# Swaps in a nanobody designed against a DUF551 domain-containing protein

The target was a DUF551 domain-containing protein: MKWNKFALRKTDEEEKQYFGTDEIWSEPVPDSEEMVLVSDGVTIWLDEWYSDTDGANLMDSDALGLYWMPLPELPKEVNNDSEV

The starting nanobody, numbered sequentially, was: EVKLVESGGGLVQPGGSLRLSCAASGRTFSTLNMGWYRQTPGKQRDLVAGISVDGDTHYGDSVKGRFTISRDNTKNTVYLQMNSLKPEDTAVYYCAAGEPVTGPGPVTIYWGQGTQVTVSS

Predicted starting complex, target first:
Amino acid sequence: MKWNKFALRKTDEEEKQYFGTDEIWSEPVPDSEEMVLVSDGVTIWLDEWYSDTDGANLMDSDALGLYWMPLPELPKEVNNDSEV
Amino acid sequence: EVKLVESGGGLVQPGGSLRLSCAASGRTFSTLNMGWYRQTPGKQRDLVAGISVDGDTHYGDSVKGRFTISRDNTKNTVYLQMNSLKPEDTAVYYCAAGEPVTGPGPVTIYWGQGTQVTVSS
Repeated sequence: MKWNKFALRKTDEEEKQYFGTDEIWSEPVPDSEEMVLVSDGVTIWLDEWYSDTDGANLMDSDALGLYWMPLPELPKEVNNDSEV
Repeated sequence: EVKLVESGGGLVQPGGSLRLSCAASGRTFSTLNMGWYRQTPGKQRDLVAGISVDGDTHYGDSVKGRFTISRDNTKNTVYLQMNSLKPEDTAVYYCAAGEPVTGPGPVTIYWGQGTQVTVSS
């Protein structure tokens, strides 16, 4: 499993004109309204990726400088082998 | 998750036309700002055209008057009509989707895999 880092890049002139902002989140990013695992390198918690009129960020944390990964799938019946 | 699949690229002579399509799935298409970027080798992706959830359009200066972006929310598809094509328009064209924002905060862009457009005689 691999942690992703929340990072920003600057918009160019055309992007700024269209999006109205100086910064875009670098890939990969969570889907809108996706609950994810978040970490500062010390602890892990849950937060939601959300977009509103002020832009995209985590609901309860400032994402810049933090790490994230998708939630695992819920347990499945039948398979006793390791999940990867 | 939103998935974007481009089609309609190909080889065309200067002065010709192409129509690109981008089919979106996985999320409600009508809630996303849609756009087209293009990229030539060794350069950054450049915004070519955008169309908002409300249908407002934006075009880069080099394509204004020649390209038209449109969307069909019943088919979850965005189109780029490319007329009067020039060799400088040769690039990989990427469909892009973004959450609509009105504030100054950072945005998220979701990308397709790209379709090649080549303008050459």

All structures and effects on binding were computed by a predictive model, not measured.

## H to G at 58, G to A at 98, E to D at 99

The first round swapped H to G at position 58, G to A at position 98 and E to D at position 99, and predicted binding improved. Position 58 in CDR2 gave up its contacts with target Q17 and Y18. In CDR3, the added methyl group of A98 met target F19, while the shorter acid at 99 moved its hydrogen bond from target S32 to S51. Their contributions were not separated, and all three entered the baseline, the running best design.

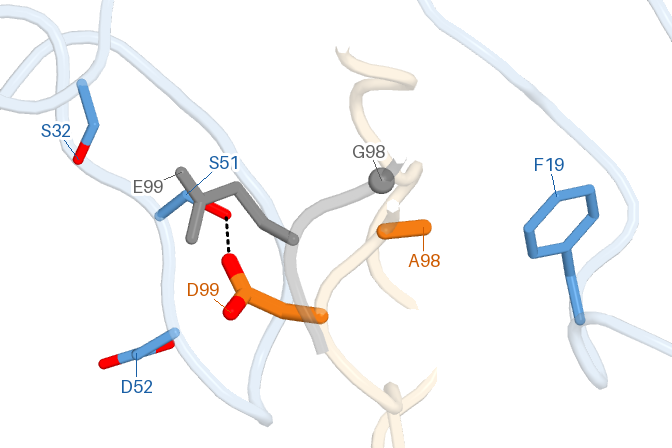
E to D at 99 and G to A at 98 (old side chains gray, new orange), with target F19, S32 and S51 in blue. Here and below, any dashes link polar atoms that lie close in one sampled model; the description keeps to bonds found in a majority of the models.

## M to L at 34

Swapping M to L at position 34 was predicted to be harmless, though no help. This CDR1 residue lost its backbone hydrogen bond to target Y18, apparently at little cost. The baseline kept M34.

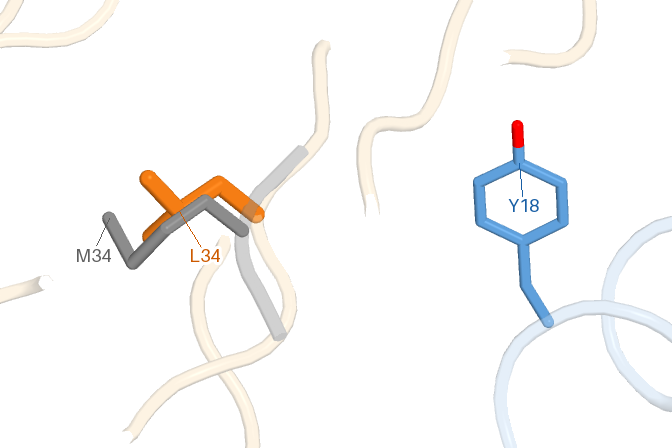
M to L at 34, beside target Y18.

## G to Y at 35 and 105

With G to Y at positions 35 and 105, the design was far inferior by the score. G35 had grazed target Y18, and the G105 backbone had hydrogen-bonded to target T21. The variant could not be placed reliably, perhaps because one or both sites lacked room for a ring.

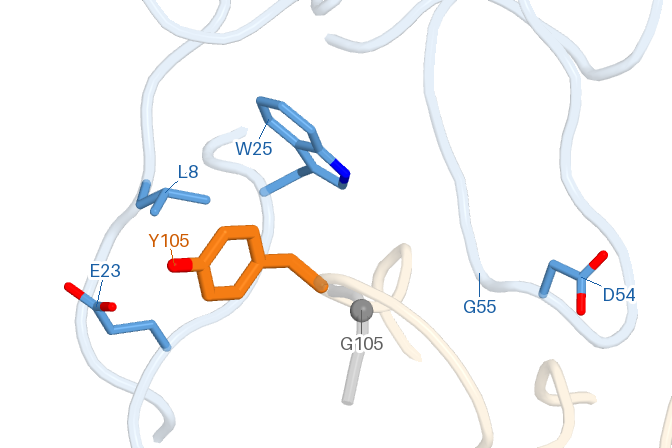
G to Y at 105, near target L8, W25 and D54.

## V to P at 107

V to P at position 107 was predicted to be helpful and joined the baseline. Proline kept valine's packing against target T21 and I24 and its backbone bond with W25, but lost the F19 contact and, having no amide hydrogen, the bond with E23. Its ring may have compensated by holding CDR3 in a suitable shape.

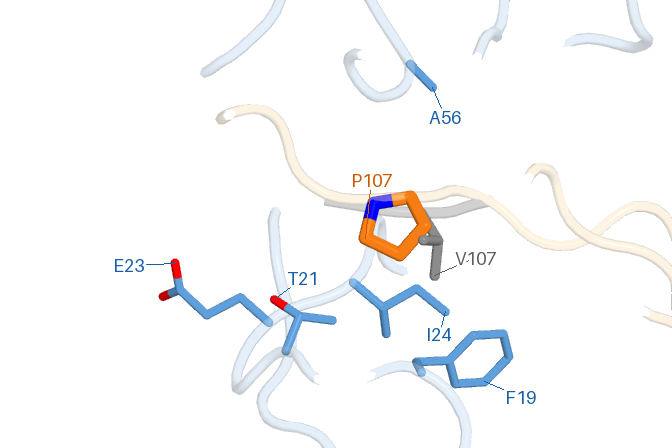
V to P at 107, with target F19, T21, E23 and I24.

## A to W at 98, D to E at 99

Predicted binding fell sharply with A to W at position 98 and D to E at position 99. A98 had rested on target F19, and D99 had hydrogen-bonded to target S51. No dependable complex emerged, so crowding by tryptophan was only a possible cause.

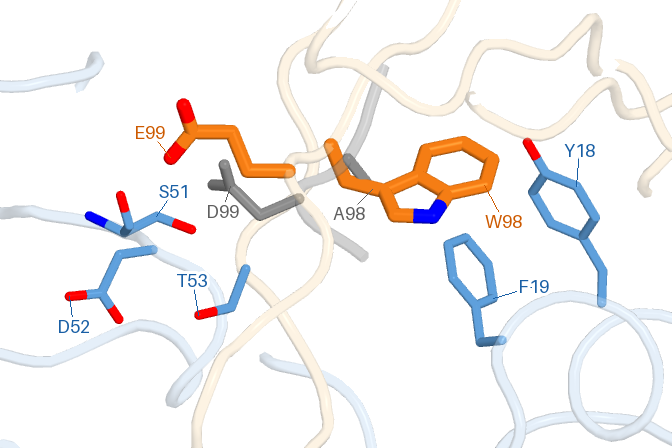
A to W at 98 and D to E at 99, overlaid on the earlier pose near target F19 and S51.

## P to D at 106, P to I at 107

Combining P to D at position 106 with P to I at position 107 made the nanobody much less likely to bind, by the model. The prolines had covered target L8, W25, T21 and I24, whereas the variant's placement was uncertain. A charge on this largely nonpolar surface, or a looser loop, could have been responsible.

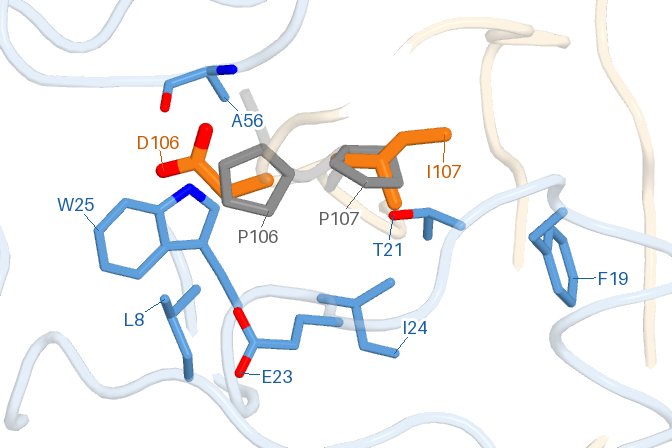
P to D at 106 and P to I at 107, with target L8, I24 and W25.

## D to E at 99

Alone, D to E at position 99 reduced predicted binding. Glutamate still touched target D52 but lost both the hydrogen bond and the packing with S51. Since the charge was unchanged, the shorter reach of aspartate probably suited this site.

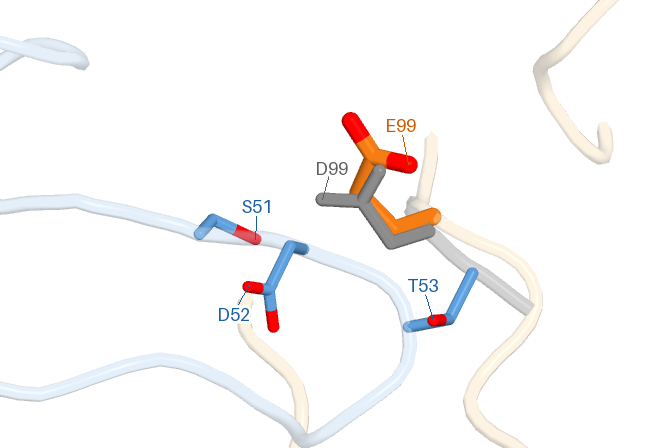
D to E at 99, beside target S51 and D52.

## D to F at 99, P to A at 107

D to F at position 99 with P to A at position 107 was predicted to be very harmful. Phenylalanine lay against target S51 and D52 without aspartate's hydrogen bond. Alanine regained target F19 and the backbone bond with E23, but left T21 and I24. Either swap could have driven the decline.

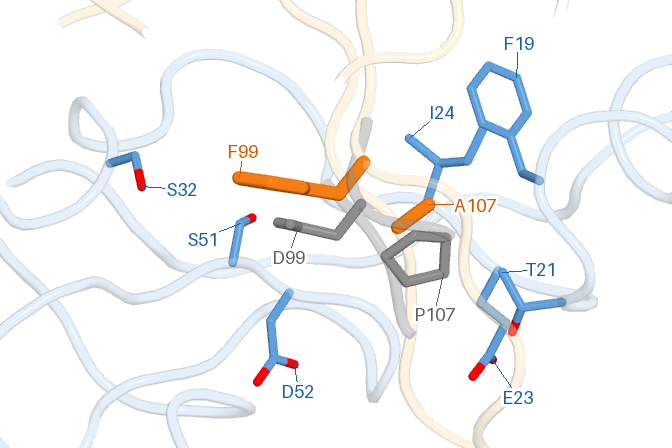
D to F at 99 and P to A at 107, with target F19, I24, S51 and D52.

## T to S at 31, N to L at 33

The design carrying T to S at position 31 and N to L at position 33 was superior by the score and became the baseline. Position 31 had no consistent target contact before or after. Where N33 had touched only target Y18, L33 reached F19 too. A nonpolar side chain against two aromatic rings was a plausible benefit, although it was not tested alone.

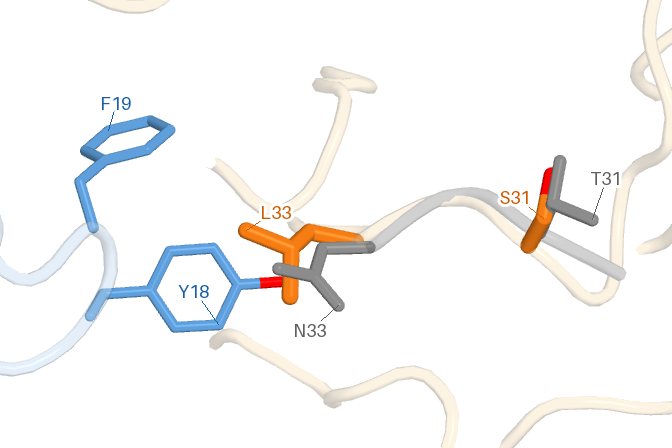
T to S at 31 and N to L at 33, with target Y18 and F19.

## P to G at 107

P to G at position 107 greatly reduced predicted binding. Glycine made backbone bonds with target E23 and W25, but lost proline's packing against F19, T21 and I24. CDR1 also shed contacts with target Y18. Backbone pairing evidently could not replace a side chain here.

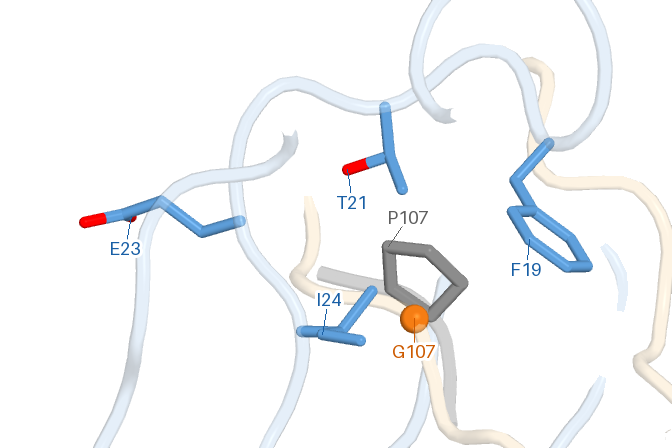
P to G at 107, near target F19, T21 and I24.

## I to V at 51, G to H at 103

Together, I to V at position 51 and G to H at position 103 were far inferior by the score. Each position lost a backbone hydrogen bond, to target Y18 and T53 respectively, leaving only glancing contact. Histidine may have disfavored a loop shape open to glycine, but its effect was not isolated.

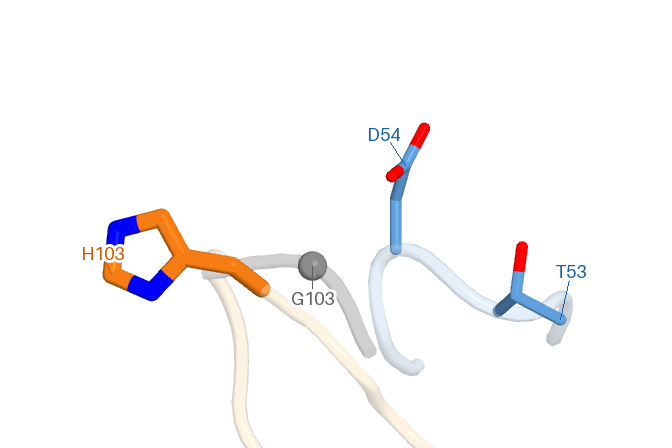
G to H at 103, beside target T53 and D54.

## M to D at 34, S to G at 52, G to H at 103

This round paired M to D at position 34 and S to G at position 52 with G to H at position 103, and predicted binding dropped steeply. M34 and G103 had made backbone bonds to target Y18 and T53, and S52 had brushed Y18. No trustworthy arrangement was found. Position 34 usually faces a nanobody's core, where a charge would be costly.

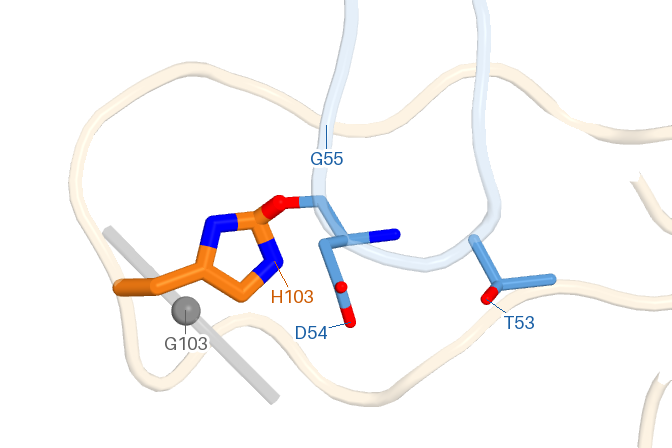
G to H at 103, with target T53, D54 and G55.

## T to P at 108

By the model, T to P at position 108 left the design far less likely to bind. Threonine had sat against target W25, W49 and A56, and the variant had no reliable placement. Proline may have distorted the stretch of CDR3 that paired with the target's strands.

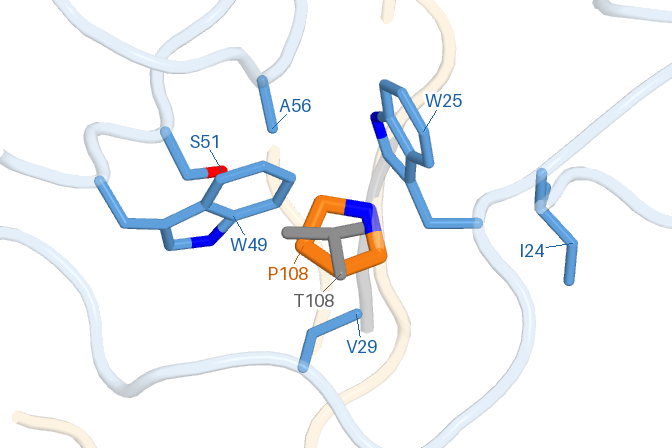
T to P at 108, near target W25, W49 and A56.

## S to E at 52, T to Y at 108

S to E at position 52 plus T to Y at position 108 was predicted to be strongly harmful. Glutamate made fuller contact with target Y18, while tyrosine traded target W25 for V29, S32 and S51. Binder D99 stopped packing against target S51, suggesting that the ring intruded, though the contacts did not settle the cause.

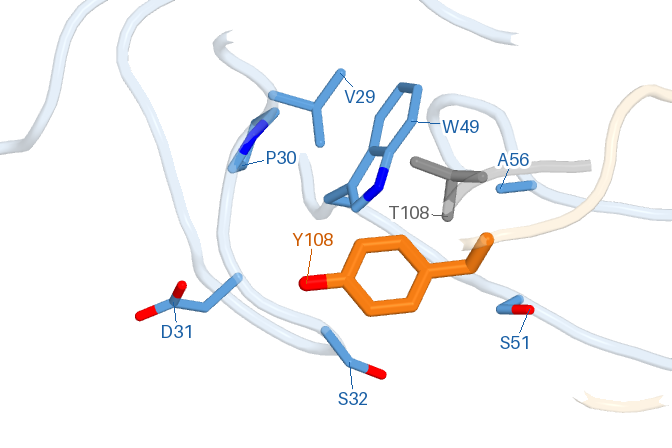
T to Y at 108, with target V29, S32, W49 and S51.

## R to T at 27, P to L at 106

Predicted binding improved with R to T at position 27 and P to L at position 106, and both entered the baseline. Position 27 lost only faint contacts with target S32 and S51. L106 kept the backbone bonds to target W25 and A56 and the contact with L8, while its other packing shifted from W25 to T21 and E23. Leucine's longer reach may have helped, but neither swap was tried alone.

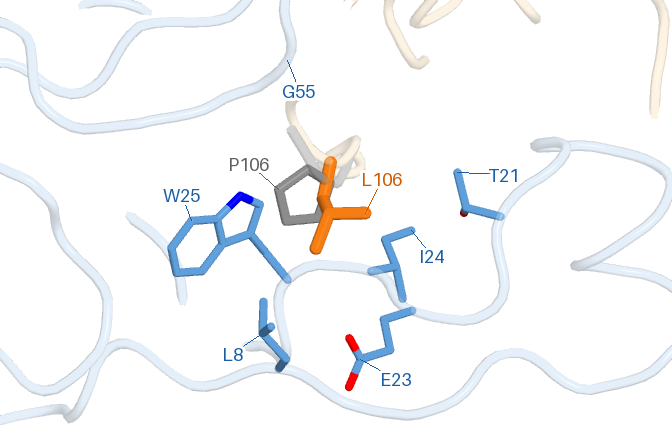
P to L at 106, with target L8, T21, E23 and W25.

## A to W at 98, L to R at 106, P to F at 107

A to W at position 98, L to R at position 106 and P to F at position 107 gave a design far inferior by the score. The original residues had fitted against target L8, F19, T21, E23 and I24. Their larger replacements possibly overfilled this surface, but the predicted complex was too uncertain to tell.

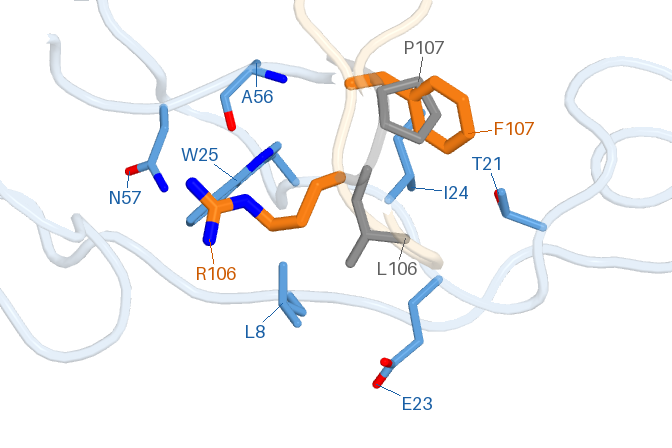
L to R at 106 and P to F at 107, overlaid on the earlier pose near target L8, T21 and I24.

## P to I at 104, L to D at 106

After P to I at position 104 and L to D at position 106, predicted binding was much reduced. P104 had only skimmed target D54, whereas L106 had lain against L8, T21 and E23. The variant found no dependable position, and aspartate plausibly suited neither the target's nonpolar L8 nor its acidic E23.

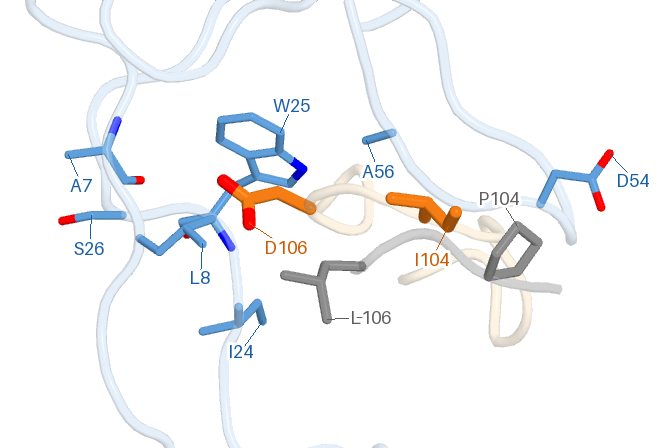
P to I at 104 and L to D at 106, overlaid on the earlier pose near target L8, W25 and D54.

## The resulting design and what the predictions favored

The best design came from round 15 and was far superior to the start by the score, with a confidently predicted interface. It carried T27, S31, L33, G58, A98, D99, L106 and P107: EVKLVESGGGLVQPGGSLRLSCAASGTTFSSLLMGWYRQTPGKQRDLVAGISVDGDTGYGDSVKGRFTISRDNTKNTVYLQMNSLKPEDTAVYYCAAADPVTGPGLPTIYWGQGTQVTVSS

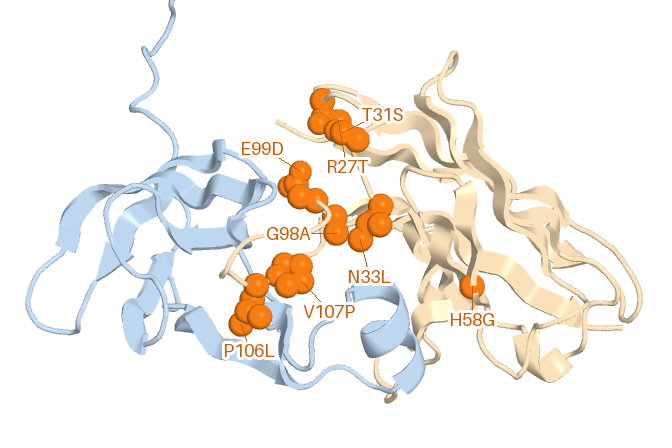
The final complex, with the target pale blue, the binder pale orange and changed side chains as orange spheres.

The predictions favored a CDR3 whose backbone, between positions 102 and 107, paired with target T53, D54, A56 and W25. Its preferred side chains were leucine at 106, proline at 107, threonine at 108 and a short aspartate at 99 that hydrogen-bonded to target S51. Nonpolar binder residues L33, L47, A98 and I109 gathered around target Y18 and F19, while framework Y37 and W111 hydrogen-bonded to target E15 and E27.

Single swaps argued against glutamate at binder position 99, glycine at 107 and proline at 108. Aspartate at 106, histidine at 103 and large aromatics at 35, 98, 99, 105, 107 or 108 were also disfavored, though on the weaker evidence of combined swaps.